Student: What is the target, and where does the binder sit on it?

Tutor: It is a bacterial four helix bundle protein, or possibly one domain of it. The binder, a nanobody, lies against a helical surface of hydrophobic and polar side chains, beside a loop. Every structure and outcome here is a prediction, with no measured affinity to back it.

Student: The target sequence is: MQRDNLIRDKTFNFALMTIQLYKICRVQNEYVLSRQLLRSGTSIGANVQEALAGFSEKDFLYKMSVASKEASETQYWIELLCRSELVNFDAQP

The starting nanobody, numbered sequentially rather than by an antibody scheme, is: QVQLAESGGGLVQAGGSLRLSCAASGRTDNILQMGWFRQAPGKERDFVAGIIVLIDKTYYADSVKGRFTITRDNYKNTLYLQMDSLKPEDTAVYYCKGTDINVRKVSLDTVWGQGTLVTVSS

Predicted structure:
Amino acid sequence: MQRDNLIRDKTFNFALMTIQLYKICRVQNEYVLSRQLLRSGTSIGANVQEALAGFSEKDFLYKMSVASKEASETQYWIELLCRSELVNFDAQP
Amino acid sequence: QVQLAESGGGLVQAGGSLRLSCAASGRTDNILQMGWFRQAPGKERDFVAGIIVLIDKTYYADSVKGRFTITRDNYKNTLYLQMDSLKPEDTAVYYCKGTDINVRKVSLDTVWGQGTLVTVSS
């Protein structure tokens, strides 16, 4: 039984938030950047999970480096979406 | 939902410093980003500094880069703007802005504070 791990939990929760942002983008008819965001944002936790699955130390380091690369890409997409205001709308009635 | 309250404004001489605070209350666990904007008399509200809370990324308007520092205390849900080397051109009402992820509506909700006046005398 795998035990709770801070990075596993954080990357899973980040993936859930990525999915929420993806949904918001689609409602706003933004489909291109949101697809990229979803792929990279969910891949972080997937690679962390594979790293923790008890593979060799070499495989662990490789999977964690891929997760790190995906995290950098995801931060880029989130920053781009936030600063471009492509998905920002005022919900104040 | 989320409510924002600014404080810390006042009168200061050029070259001086002030620290603004923006306390977030209500439902604060889905905040995507927060930021500071300012509005000088007769002008539009201009971006000053922001933080994308989800990824802990800060960014600044060119006019304040190197002089202002935005920080956030996650424990207190409070956003800060440290303003150093103040100039008369920094005189404005400063507003705190928050953008909240509304999971139920599948939307981004924007909220503004009431503003705090900063006056920089020469």

Each mutant is compared with the best design so far, the parent. I'll begin with Q33K in the binder's CDR1, where the glutamine rests against the target's C82. What happens?

Tutor: The change is predicted to be neutral, so the parent stays. Lysine only grazes C82, which suggests that the glutamine's contact is worth little here.

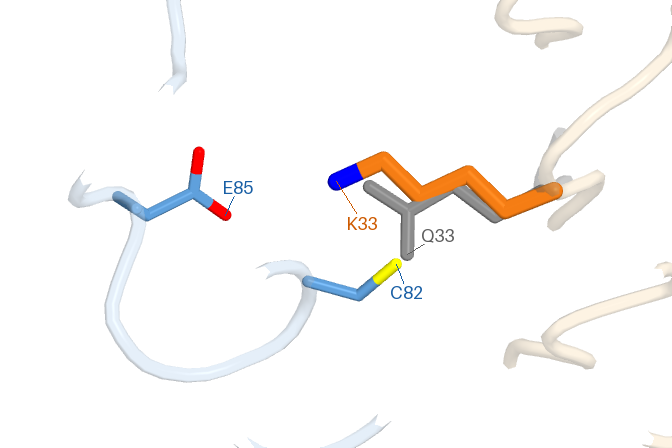
Q33K is shown near target C82 and E85, with the old side chain gray, the new one orange and target residues blue. Only one of the repeated predictions is pictured each time, with dashes for its possible hydrogen bonds; a bond that most other predictions lack is treated as absent in the text.

Student: D109 in CDR3 just brushes the target's A91. What about D109F?

Tutor: That is a large predicted loss, and the nanobody can no longer be placed reliably. So faint a contact doesn't explain it, though an aromatic ring may be poorly suited to a position that held a charge.

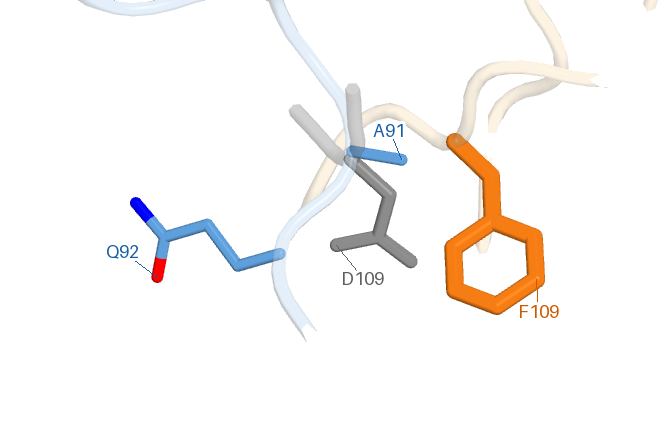
D109F is shown with target A91 and Q92.

Student: I52 in CDR2 lies against target E79 and C82. How does I52A fare?

Tutor: The modelled interaction gets much weaker, with no dependable pose. Alanine is probably too short to fill the space that the branched isoleucine occupies against the helix.

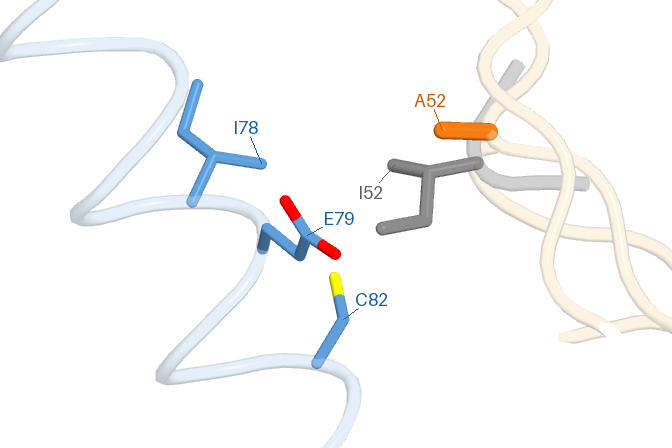
I52A is laid onto the parent's pose beside target I78, E79 and C82.

Student: Next come K57S and V103P together. K57 in CDR2 touches target E79, and V103 in CDR3 touches target Q20.

Tutor: The pair is predicted to be strongly deleterious, leaving the binding mode uncertain. Serine removes a positive charge beside a glutamate, and proline may bend CDR3. Either could be responsible.

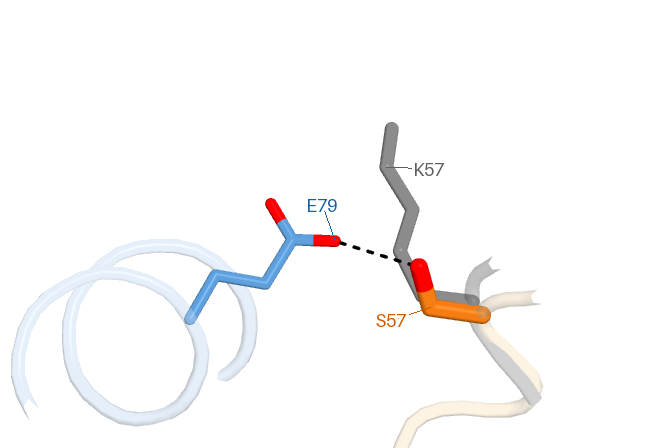
K57S is shown beside target E79.

Student: T110 in CDR3 makes a backbone hydrogen bond to target Q92. What does T110D do?

Tutor: It brings a large predicted loss, and no convincing complex emerges. One possibility is that the new negative charge is unwelcome near D90 in the target's loop.

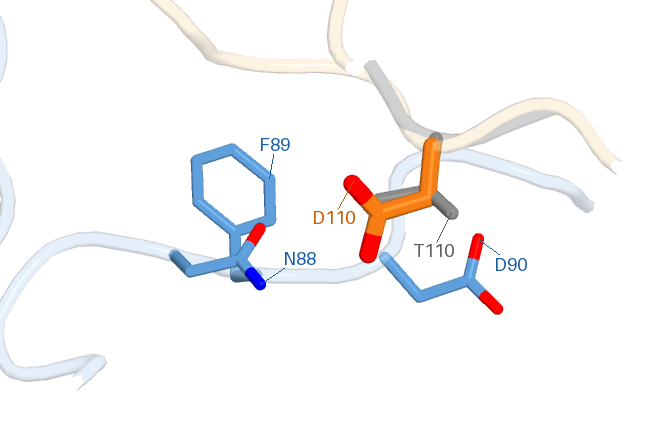
T110D is laid onto the parent's pose near target N88, F89 and D90.

Student: I55 in CDR2 sits against target F14, Q75 and I78. And I55F?

Tutor: The modelled interaction becomes far weaker, and the placement is unreliable. Both side chains are hydrophobic, so the likely problem is shape: a broad, rigid ring may not fit where isoleucine does.

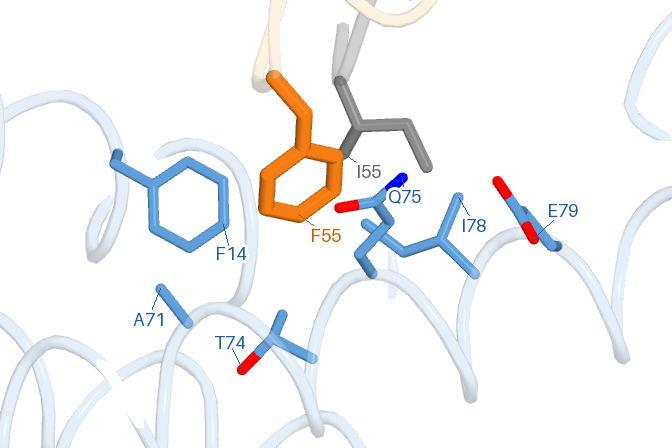
I55F is shown among target F14, A71, T74, Q75, I78 and E79.

Student: Y59 in CDR2 leans on target R83. What follows from Y59G?

Tutor: A large predicted loss follows, without a settled pose. Tyrosine offers arginine a flat surface to lie against. Glycine removes that surface and may also loosen the binder's backbone.

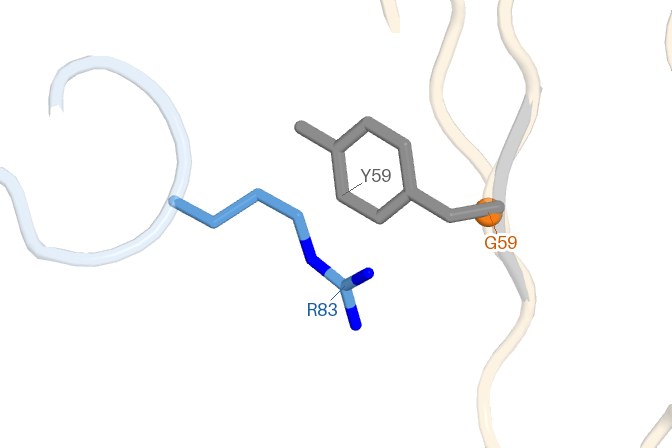
Y59G is laid onto the parent's pose next to target R83.

Student: S107 in CDR3 makes glancing contact with target I24. How about S107R?

Tutor: This is predicted to be beneficial, and the mutant becomes the parent. Arginine also only grazes I24, so the contacts don't account for the gain.

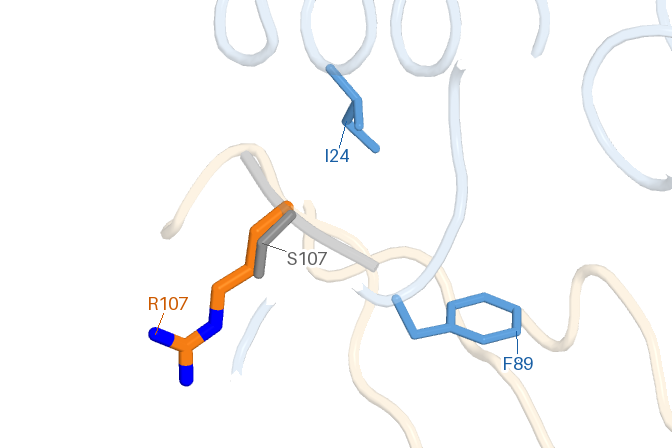
S107R is shown with target I24 and F89.

Student: With R107 in place, what does Q33K do? The glutamine still rests on target C82.

Tutor: This time the modelled interaction gets weaker, and the change is dropped. Yet K33 forms a salt bridge with target D90, while binder L32, L54 and K97 pick up target F89, I78 and D90, respectively. Those additions don't explain a loss, and they show that more contacts need not mean a better design.

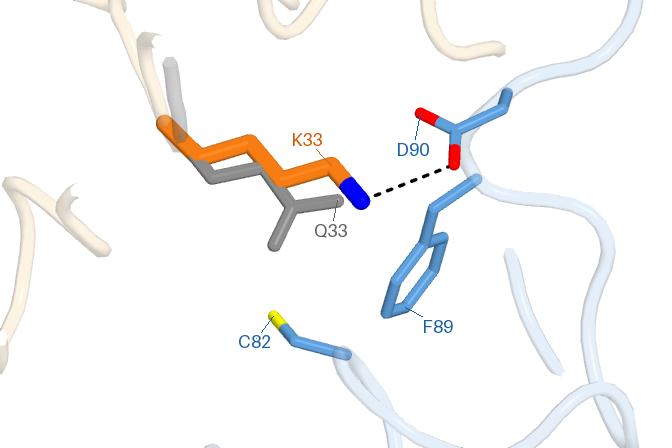
Q33K is shown with target C82, F89 and D90.

Student: What about K57T with V103P? As before, the old residues touch target E79 and Q20.

Tutor: It is a large predicted loss, with no trustworthy pose. Threonine does no evident good in place of serine. Both such mutants remove the lysine and add the proline, so the two effects remain entangled.

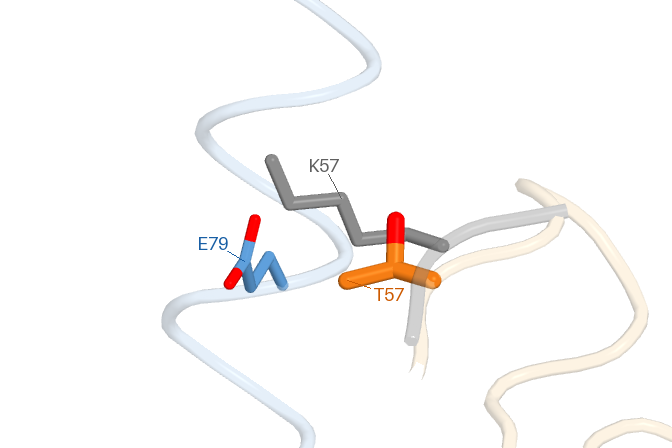
K57T is shown beside target E79.

Student: L32 in CDR1 nestles against target L21 and C82. How does L32P turn out?

Tutor: It is predicted to be highly deleterious, and the complex is poorly defined. Proline lacks leucine's reach and restricts the backbone, so it probably gives up hydrophobic contact and may reshape the loop.

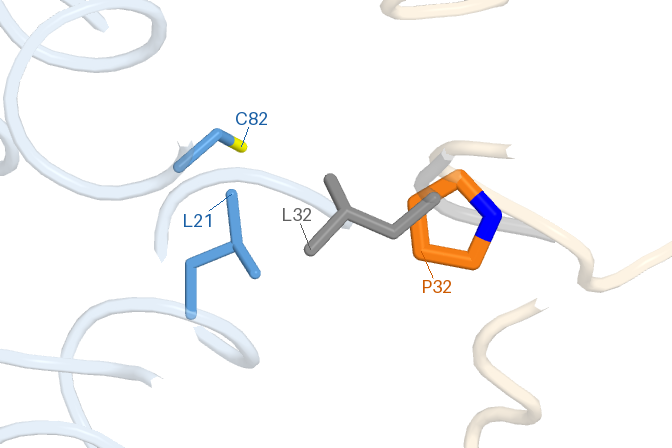
L32P is laid onto the parent's pose by target L21 and C82.

Student: Another mutant combines Y59L and T99I. Y59 contacts target R83, while T99 in CDR3 has no consistent partner on the target.

Tutor: The modelled interaction weakens greatly, and no clear pose remains. Together with Y59G, this fits a preference for an aromatic ring beside R83, but T99I could be harmful too.

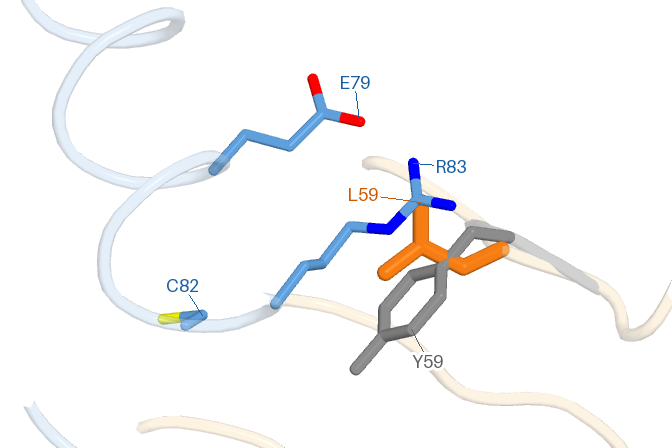
Y59L is laid onto the parent's pose near target E79, C82 and R83.

Student: What of L54R with R107G? L54 in CDR2 lies on target F14 and M17, and R107 skims target I24.

Tutor: Together they give a large predicted loss and an uncertain placement. Arginine would bring a charge onto a hydrophobic patch, while glycine removes the earlier beneficial side chain and may slacken CDR3. Their shares can't be separated.

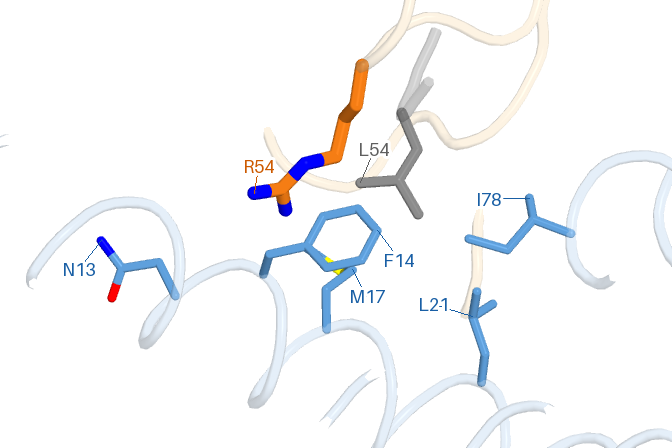
L54R is laid onto the parent's pose among target N13, F14, M17, L21 and I78.

Student: And L54E with I101R? L54 covers target F14 and M17, and I101 in CDR3 covers target M17 and L21.

Tutor: These are predicted to be severely deleterious, with no reliable binding mode. Both put charges against nonpolar side chains, where shedding water is likely to be costly. Charges of both signs at binder position 54 appear in losing mutants, though neither appears alone.

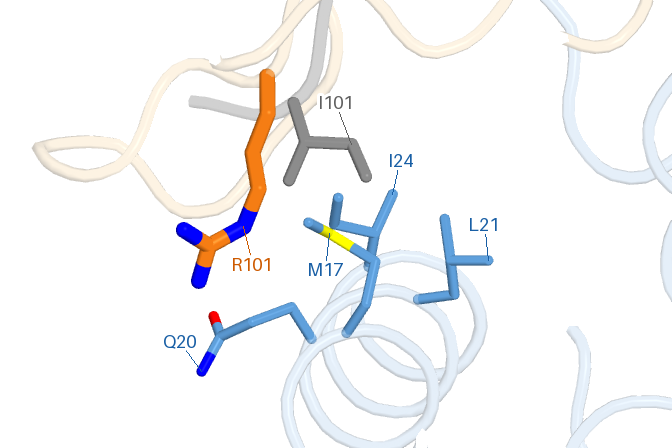
I101R is laid onto the parent's pose near target M17, Q20, L21 and I24.

Student: Next is Q33E with I55M. In this parent, Q33 touches target C82, and I55 touches target F14, Q75, I78 and E79.

Tutor: The predicted loss is large, and the pose is unresolved. Glutamate might repel the target's D90, and flexible methionine might fit less snugly than branched isoleucine. Neither change is isolated.

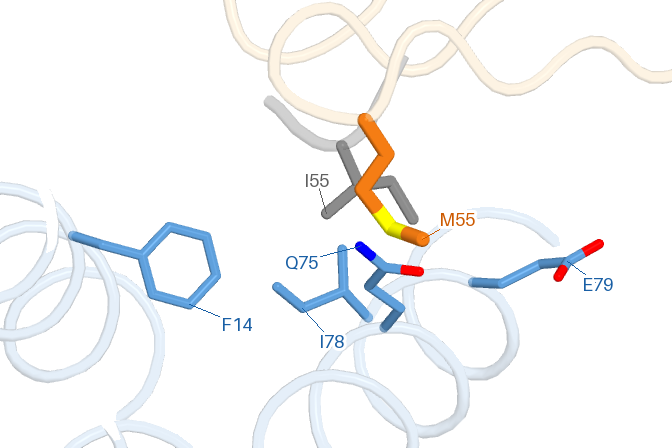
I55M is laid onto the parent's pose beside target F14, Q75, I78 and E79.

Student: How does L32P do alongside T110R? L32 meets target L21 and C82, and T110 now just brushes target F89.

Tutor: The modelled interaction is much weaker, again without a credible pose. L32P does that by itself, so all we learn about T110R is that it fails to compensate.

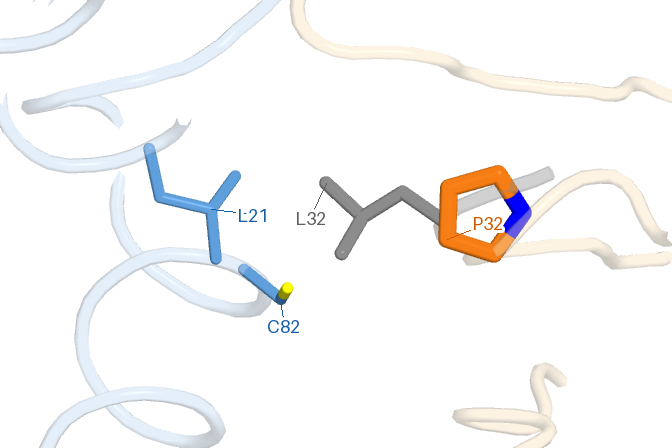
L32P is overlaid on the parent's pose with target L21 and C82.

Student: L108 in CDR3 rests against target I24 and F89. What does L108Q do?

Tutor: It causes a large predicted loss, although a pose survives. Glutamine keeps both partners, reaches target D90 and A91, and hydrogen bonds to the backbone of target N88. Elsewhere, binder L32 gains target F89, while binder Q33 and I55 lose target C82 and F14, respectively. A polar amide is probably a poor substitute between two hydrophobic side chains, even with a new hydrogen bond.

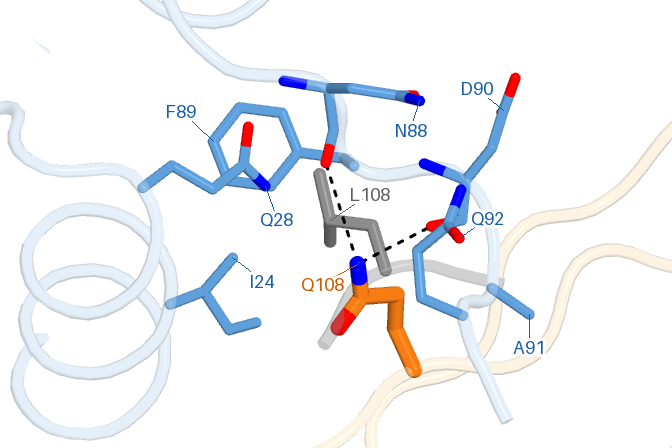
L108Q is shown with target I24, Q28, N88, F89, D90, A91 and Q92.

Student: What about Q33K with L108F? Q33 contacts target C82, and L108 contacts target I24 and F89.

Tutor: This is a large predicted gain, and both changes pass into the new parent. F108 lies against target L21, I24, V87 and F89, and K33 against target C82 and F89. Binder L32 adds target F89, L54 adds target I78, and T110 hydrogen bonds to the backbone of target F89, although I55 loses target F14.

The larger ring plausibly fills a hydrophobic space between the target's helix and loop. Q33K alone is a predicted loss on the same parent, which points to L108F, either by itself or in cooperation with the lysine.

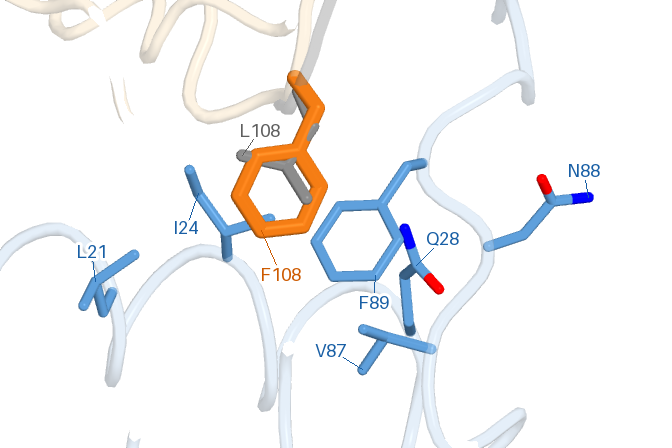
L108F is shown with target L21, I24, Q28, V87, N88 and F89.

Student: Then there is L32R with R107P. L32 now touches target L21, C82 and F89, while R107 grazes target I24.

Tutor: The combination is predicted to be strongly deleterious, and the nanobody has no well-defined placement. Arginine may disrupt the hydrophobic cluster, and proline may distort CDR3 right beside F108. Either or both could be the cause.

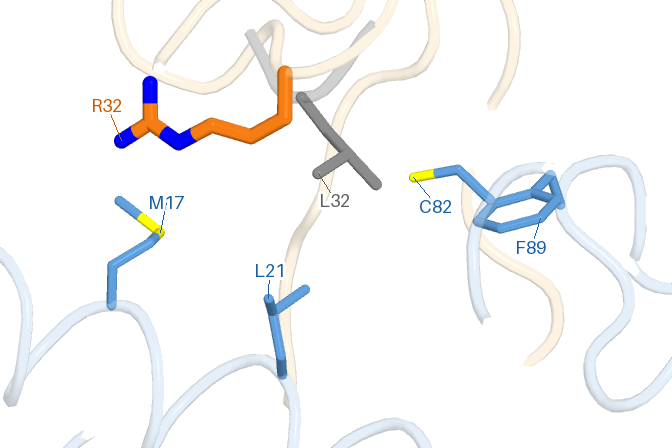
L32R is laid onto the parent's pose among target M17, L21, C82 and F89.

Student: Which design comes out best overall?

Tutor: The one carrying Q33K, S107R and L108F, a large predicted gain over the start.

Its sequence is: QVQLAESGGGLVQAGGSLRLSCAASGRTDNILKMGWFRQAPGKERDFVAGIIVLIDKTYYADSVKGRFTITRDNYKNTLYLQMDSLKPEDTAVYYCKGTDINVRKVRFDTVWGQGTLVTVSS

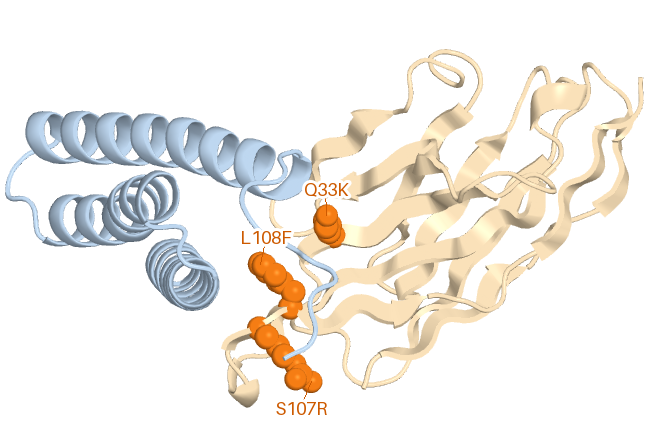
The whole final complex is shown with the target pale blue, the binder pale orange and the side chains that differ from the start as orange spheres.

Student: So what does this target want from a binder?

Tutor: The predictions favor a closely fitted hydrophobic core. Binder L32, I101 and F108 gather around target L21, with F108 also reaching I24 on the target's helix and V87 and F89 in its loop. Position 108 does best with a large nonpolar side chain, seen here together with K33, whose own value depends on its surroundings. In CDR2, the favored residues are aliphatic: I52 on target E79 and C82, L54 on target F14, M17 and I78, and I55 on target Q75, I78 and E79.

Around that core, the best model has binder Y59 against target R83, and salt bridges from binder K57 to target E79 and from binder K97 to target D90. Binder T110 hydrogen bonds to D90 and the backbone of F89 in the target, and binder T99 also rests on F89. The binder's V103 and V106 cover target Q20, K23 and I24. Arginine is favored over serine at binder position 107, for no reason evident in its contacts.

The single changes argue against shrinking I52, stripping the side chain from Y59, putting phenylalanine at 55 or 109, proline at 32, glutamine at 108 or aspartate at 110. Less directly, the paired changes warn against charges at 32, 54 and 101, prolines in CDR3 and giving up K57. Overall, the predictions favor preserving the existing fit and filling the nonpolar space between the target's helix and loop.